Minibinder variants against a phosphoglycolate phosphatase

An arginine on a helix of the target, phosphoglycolate phosphatase from Burkholderiales, lies along the third helix of the starting minibinder and pairs with its acidic side chains. All structures and binding outcomes here are computed predictions, and none has been measured experimentally.

Target sequence: MRKVRRTERSRVGAPTWFFDLDNTLHDASHQVFPAINANMNAYIAAVLGDSGMPADAAAVNAARIGYLRRYGATLLGMVHHHQVRPAHFLEEVHRFDDLAGMLRAEAGLGRHLARLPGAKILLTNAPRDYSTAVVRHFGLQHHFGHHIAIEAMQVHRQLRPKPSKGLLRKLLARHRTPAHRCILVEDTLANLKAAKALGMRTVWITGYLRSAPRSSAAPAAGNAGDVAKTRKRPAFVDVKVKSLKQLFDSLPGILRK

Starting binder: DPEFDEALAGHLAHLREIGEAGEFTRARLADELEYFMSQNDPATLAQRERAVDEAEAVYRAYN

Computed backbone of the complex, before any changes:
């Protein structure tokens, strides 16, 4: 009977989950992303500066906008024009005085993860030390059989983070997992699009998008979380959820995809 | 690219909301562009230039 149930068993059809960290497992928009942005601006000001005098905010903003225009990422402009090491930039922008005080997540996060069938892999473009601290803070370390951070995303001495399809193919091969049994849970649409192109299942989690701390009494429509609510679900998103709880509640639909 | 067009339209609407609230600085523009680029990973130089140019036009309409 186990052979017949083997085709029905969750082991045979059990998924391999790839979980993003920031804005997927915890609310990075609240304080962490603002702090990263401040650290990034300070880093750029120091690199663009002269004789120990950091560049002013106007120069930093001009460089950021120019590098985004030309390269699609400020980091790429910093690497190209200023010989910045990607790992050093990422380590410095993730350096915080009190990370624990900035962390929050949905209640019952570990319980929801524990109830998901199949293997779980943490896949983050963030540095390992930072992502380890976050996972430890929420007591999630034992849920993930593998922790893949930015340092592991180099191939032939080339940085290849998400949404690199080459990275995703390498990970599928390394874990010996067919794409159709893999599920990427992500807040970032470009990463989901790349995963779908390889035949992975895709879950878009939106509850933390641009939930930055309120600094004004007036509720502003049009933040990224509001855009996610009104935006039609892209074809490369199999399921859209707001939380890990809602992901669990949607599990039959996700596994059927 | 219809998905890029839709994403950009939503982004520009978001920037207009920021401008109407009176909170639209050059620093905020850079932050919002960084976020848009990371979320949408525009495939071509033309898409990146369009995203920056149209966002800057919205910024100037409020400043």
């Amino acid at each position: 009977m186990r052979k017949v149930r083997r085709t029905e068993r969750s082991r045979v059809g059990a998924p391999t989950w790839f979980f993003d960290l920031d804005n997927t497992l915890h609310d990075a928009s609240h304080q962490v992303f603002p702090a990263i942005n401040a650290n990034m601006n300070a880093y750029i000001a120091a690199v663009l500066g002269d004789s120990g005098m950091p560049a002013d905010a106007a120069a930093v903003n001009a460089a950021r906008i120019g590098y985004l225009r030309r390269y699609g990422a400020t980091l790429l402009g910093m690497v190209h024009h200023h010989q910045v090491r990607p790992a050093h930039f990422l380590e410095e922008v993730h350096r915080f005085d009190d990370l624990a005080g900035m962390l929050r997540a949905e209640a019952g996060l570990g319980r929801h993860l524990a109830r998901l069938p199949g293997a779980k892999i943490l896949l983050t473009n963030a540095p390992r030390d930072y992502s380890t601290a976050v996972v430890r803070h929420f007591g999630l370390q034992h849920h993930f059989g593998h922790h893949i951070a930015i340092e592991a995303m180099q191939v032939h001495r080339q940085l290849r983070p998400k949404p690199s399809k080459g990275l995703l193919r390498k990970l599928l091969a390394r874990h010996r997992t067919p794409a159709h049994r893999c599920i990427l849970v992500e807040d970032t649409l470009a990463n989901l699009k790349a995963a779908k192109a390889l035949g992975m299942r895709t879950v878009w989690i939106t509850g933390y998008l641009r939930s930055a701390p309120r600094s004004s009494a007036a509720p502003a429509a049009g933040n990224a979380g509001d855009v996610a609510k009104t935006r039609k679900r892209p074809a490369f998103v199999d399921v859209k959820v707001k939380s890990l709880k809602q992901l669990f509640d949607s599990l039959p639909g996700i596994l059927r995809k | 690219d219809p998905e890029f067009d839709e994403a950009l339209a939503g982004h520009l609407a978001h920037l207009r909301e920021i401008g109407e609230a009176g909170e639209f600085t050059r620093a905020r523009l850079a932050d919002e562009l960084e976020y848009f680029m990371s979320q949408n990973d525009p495939a071509t130089l033309a898409q990146r230039e369009r995203a920056v140019d149209e966002a800057e036009a919205v910024y100037r309409a409020y400043n």

That arginine is target R69. Binder helix 2 runs across target R64, I65 and L68, while helix 1 reaches target K193 and G222. Each variant is compared with the working design, the best so far, and every change is in the binder.

L33K+D41N replaces a helix 2 leucine resting on target I65 and a loop aspartate grazing target P163 and A190. Predicted affinity falls sharply, and the binder has no reliable placement. A charge against nonpolar I65 is a plausible cause, though the changes are not separated.

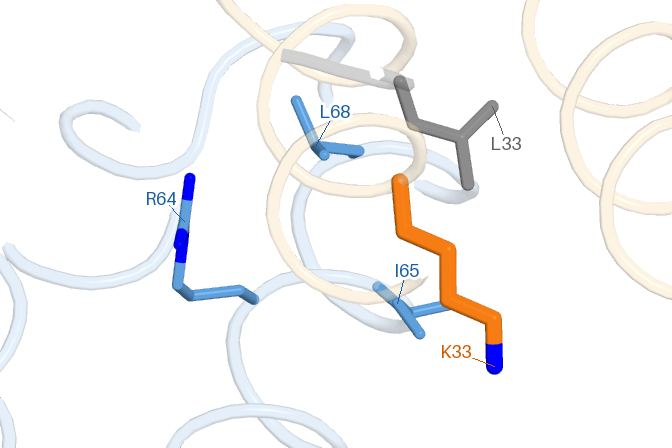
L33K overlaid on the earlier pose, with the old side chain gray, the new one orange and target R64, I65 and L68 blue. Here and below, any dashes link polar atoms that lie close in one sampled model; the text follows the consensus of the predictions, so the two can differ.

A7L+E56L enlarges a helix 1 alanine just within reach of target R231 and removes a helix 3 salt bridge to target R69. The pair is predicted to be strongly deleterious. No dependable complex emerges, so crowding at position 7 and the loss of negative charge both remain possible explanations.

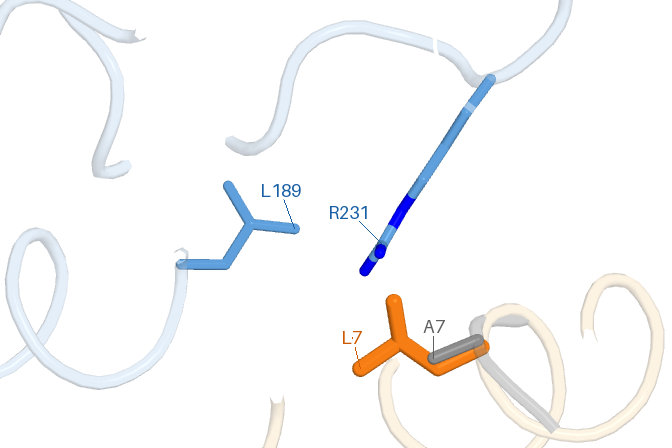
A7L overlaid on the earlier pose, near target L189 and R231.

H14Y+M37S changes a helix 1 histidine that hydrogen-bonds to the backbone of target G222 and a helix 2 methionine lying against target L68. Predicted affinity is much lower, with the binding mode uncertain. Serine is probably too short and polar to cover L68, and tyrosine may also fit poorly.

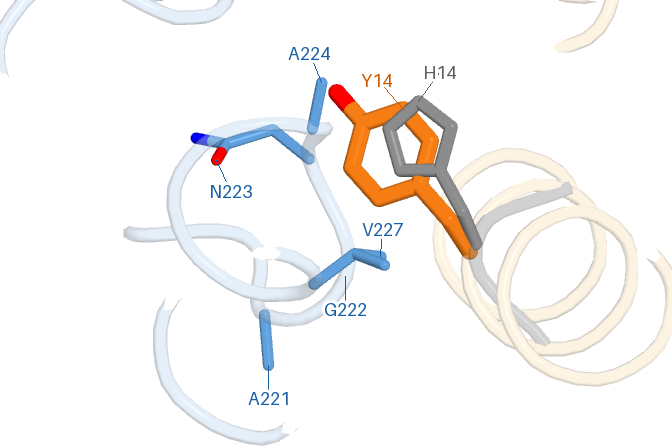
H14Y overlaid on the earlier pose, beside target G222 and N223.

D1Y+A30S alters the binder's first residue, which has no stable target contact, and a helix 2 alanine tucked against target R64 and I65. This is computed to be highly unfavorable, and no clear pose results. A hydroxyl may be costly to bury at position 30.

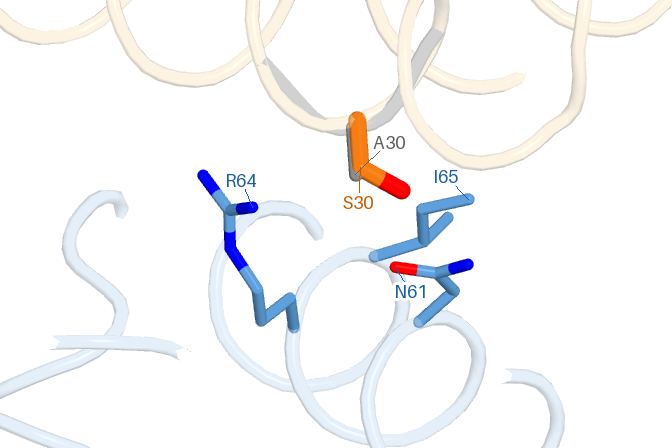
A30S overlaid on the earlier pose, with target N61, R64 and I65.

E17M+L29Y replaces a helix 1 glutamate brushing target A221 and a helix 2 leucine on target I65. It is predicted to diminish binding greatly. The placement is unreliable, but a rigid tyrosine ring may sit less well than leucine against branched I65.

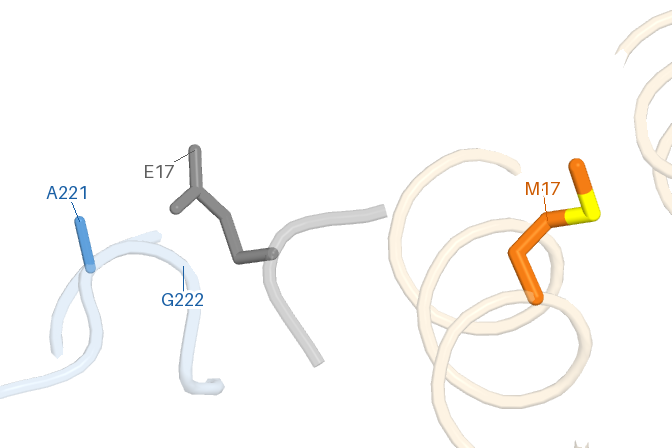
E17M overlaid on the earlier pose, near target A221 and G222.

G10A+E34G adds a methyl to helix 1 near target V227 and removes a helix 2 side chain that contacts target M40 and L68 and hydrogen-bonds to T74. Predicted affinity falls steeply, leaving no trustworthy pose. Glycine is the likelier cause, since it cannot make those contacts and tends to loosen helices.

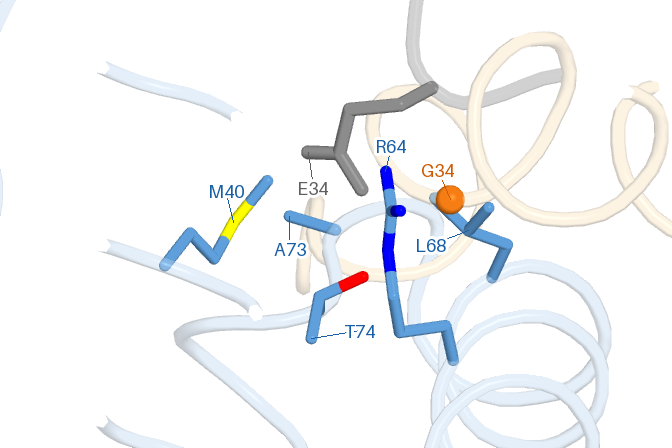
E34G overlaid on the earlier pose, among target M40, R64, L68 and T74.

S38Q+R48W changes a helix 2 serine skimming target T188 and A190, and a helix 3 arginine that lies on target Y71 and hydrogen-bonds to the R69 and R70 backbone. The result is computed to be very unfavorable, with the docking unresolved. Tryptophan probably cannot reproduce arginine's reach toward backbone carbonyls.

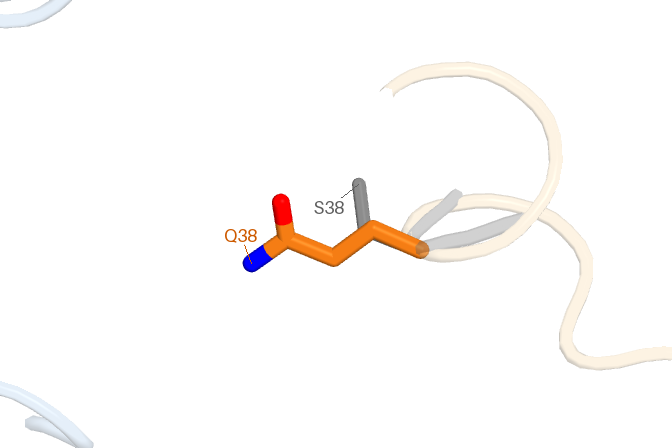
S38Q overlaid on the earlier pose, with no target residue near enough to draw.

E17S+P42L shortens the glutamate near target A221 and replaces a loop proline with no lasting target contact. Predicted affinity is much higher, and this becomes the working design. Neither new side chain holds a steady contact. Elsewhere, binder E34 gains a hydrogen bond to the target T74 backbone, binder E49 replaces E56 in a salt bridge to target R69, and binder L33 leaves target I65. The effect may be indirect, and the contacts do not show which change is responsible.

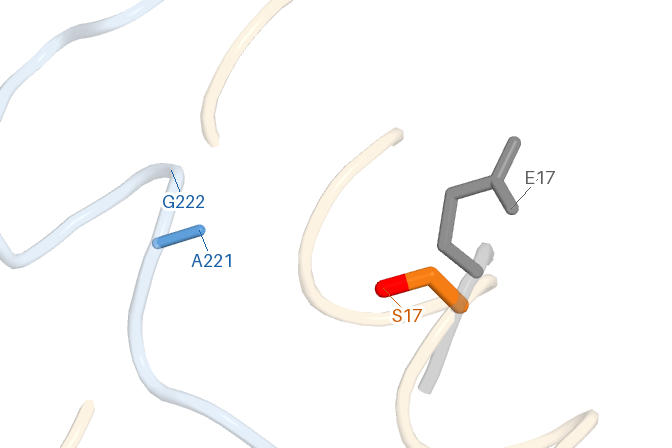
E17S near target A221 and G222.

E23M+M37W changes a loop glutamate with no steady partner and the methionine now against target L68 and G72. It is predicted to be strongly deleterious. Tryptophan keeps those contacts and hydrogen-bonds to the L68 backbone, but binder Q39 loses its backbone bond to target A190 and binder E49 its salt bridge to target R69. The bulky ring may fit at the expense of other contacts.

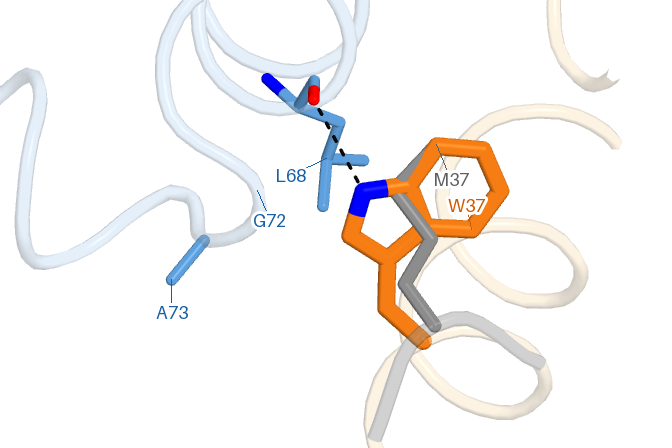
M37W against target L68, G72 and A73.

I18Y+N40A alters a helix 1 isoleucine and a loop asparagine, lightly touching target P219 and A190 respectively. The pair is predicted to be neutral and is not kept. Tyrosine only grazes target R210 and alanine stays near A190, suggesting that both positions are peripheral.

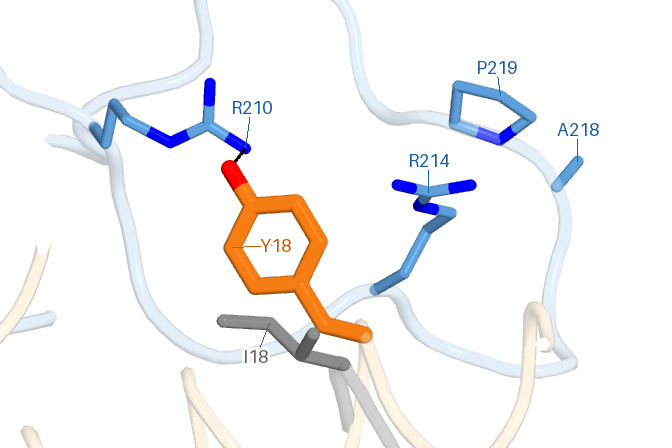
I18Y near target R210, R214 and P219.

E32R+E49L reverses a helix 2 charge at the fringe of target A220 and N223 and removes the helix 3 glutamate paired with target R69. Predicted affinity is far lower, and no convincing pose forms. Losing both acids probably suits this arginine-rich site poorly.

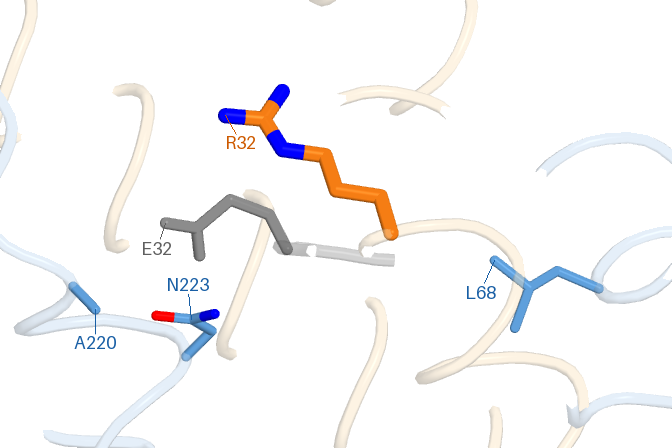
E32R overlaid on the earlier pose, with target L68, A220 and N223.

E3Y+D41P replaces a helix 1 glutamate salt-bridged to target K193 and the loop aspartate near target A190. Predicted affinity rises, and both changes join the working design. The pose shifts, with tyrosine only brushing target R231 while proline settles on target P163 and A190. Binder L42 also reaches P163, and binder L33 returns to target I65. Proline may stiffen the loop while matching this nonpolar patch.

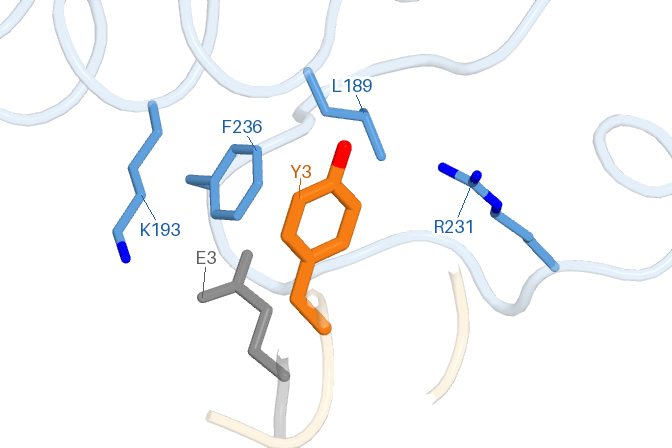
E3Y among target L189, K193, R231 and F236.

A7G+E49F changes the alanine near target R231 and the glutamate paired with target R69. This is predicted to diminish binding severely. The binder shifts, neither new residue keeps a stable contact, and binder L45 leaves target R70. Phenylalanine's inability to hydrogen-bond with R69 may explain it, though glycine could also destabilize helix 1.

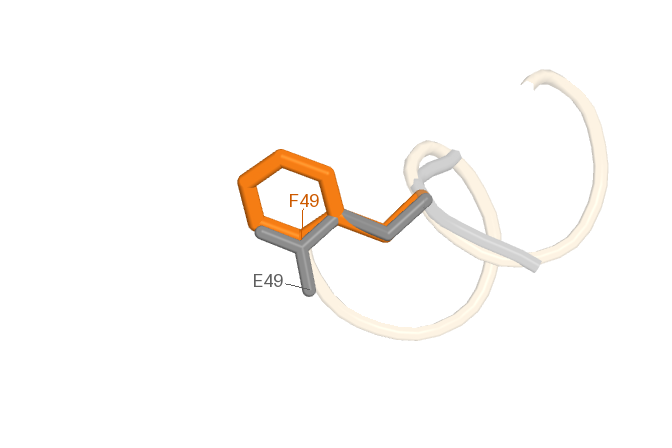
E49F with the old binder laid onto the new pose and no target residue near enough to draw.

A30Y+D31T replaces the alanine against target R64 and I65 and the neighboring aspartate, which touches target N37 and forms a salt bridge with R64. Predicted affinity is lower. Tyrosine spreads over target N61, R64 and I65, and threonine meets target F33, P34 and N37. However, the salt bridge is gone and binder L29 and L33 both leave I65, losses that probably outweigh the new packing.

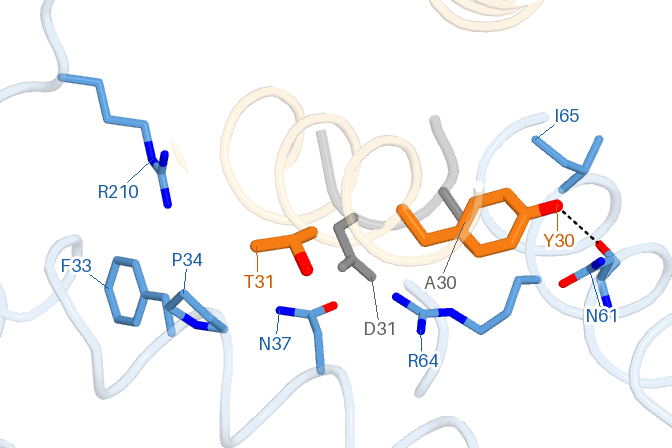
A30Y+D31T beside target F33, N37, N61, R64 and I65.

L45N+E49N changes a helix 3 leucine on target R70 and, again, the glutamate paired with target R69. Predicted affinity is about the same, so the working design stands. Binder N45 hardly reaches R70, but N49 hydrogen-bonds to R69, and binder R48 gains a bond to the R69 backbone. A neutral polar partner therefore seems sufficient at position 49.

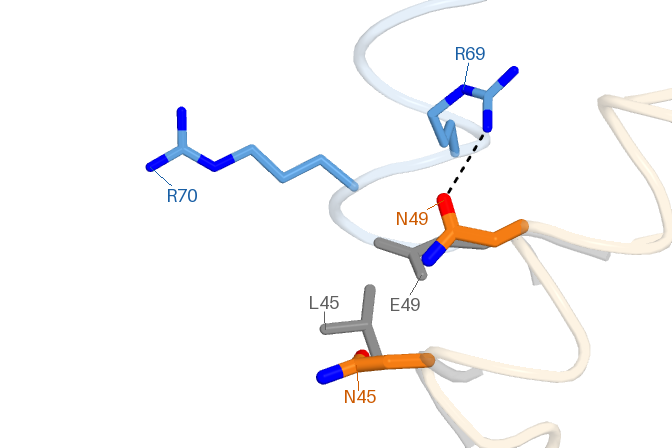
L45N+E49N beside target R69 and R70.

Y3E+H14N restores glutamate in place of the tyrosine near target R231 and replaces the histidine, now only skimming target S211 and P213. It is predicted to be neutral and is set aside. Binder E3 regains target K193 and F236, binder N14 meets target G225, and binder E32 and Y35 lose target R210. This hints that D41P mattered more than E3Y earlier, although H14N clouds the comparison.

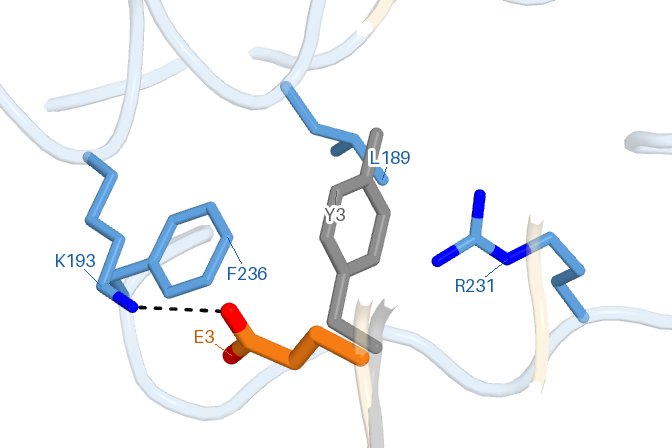
Y3E among target L189, K193, R231 and F236.

G10L+L42F enlarges the glycine near target V227 and the loop leucine on target P163. Predicted affinity is essentially unchanged, and neither change is carried forward. Leucine rests against V227, and phenylalanine covers target P163 and A190. Both positions appear to have room for bulk without profiting from it.

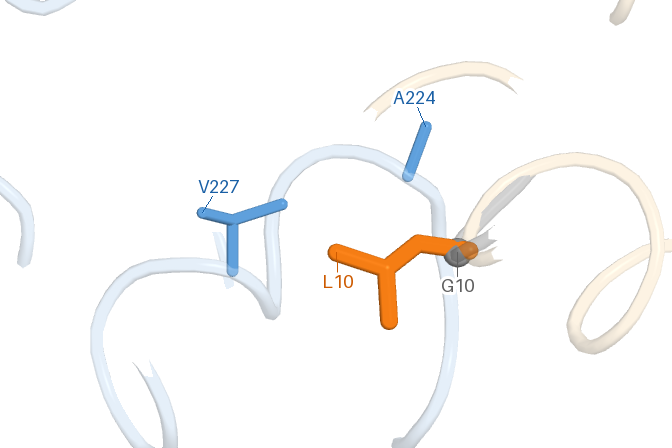
G10L near target A224 and V227.

The best design in the series carries E3Y+E17S+D41P+P42L. Its predicted affinity is much higher than that of the start, and its interface is modelled with confidence.

Final binder: DPYFDEALAGHLAHLRSIGEAGEFTRARLADELEYFMSQNPLATLAQRERAVDEAEAVYRAYN

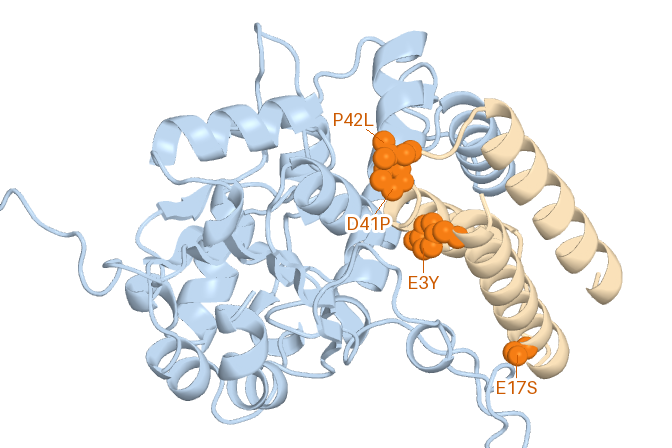
The final complex, with the target pale blue, the binder pale orange and side chains that differ from the start as orange spheres.

Because every variant pairs two changes, preferences at single positions are inferences. The predictions favor an interface centered on binder helix 2, with leucines at 29 and 33 and a small alanine at 30 around target I65, and a flexible methionine at 37 on target L68. They favor acids at binder 31 and 34 for target R64, with E34 also hydrogen-bonding to target T74.

In the following loop, they favor proline at 41 and a hydrophobic residue at 42 against target P163. On helix 3, they favor arginine at 48 for the target backbone, with a hydrogen-bond acceptor at 49 and nearby acids facing target R69. Helix 1 tolerates alternatives at 3, 10, 14 and 18, and the best design has alanine at 7 and serine at 17. The predictions argue against charge or aromatic bulk facing target I65, glycine at binder 34, a much smaller or larger residue at 37, and hydrophobic replacements for the binder's partners of target R69.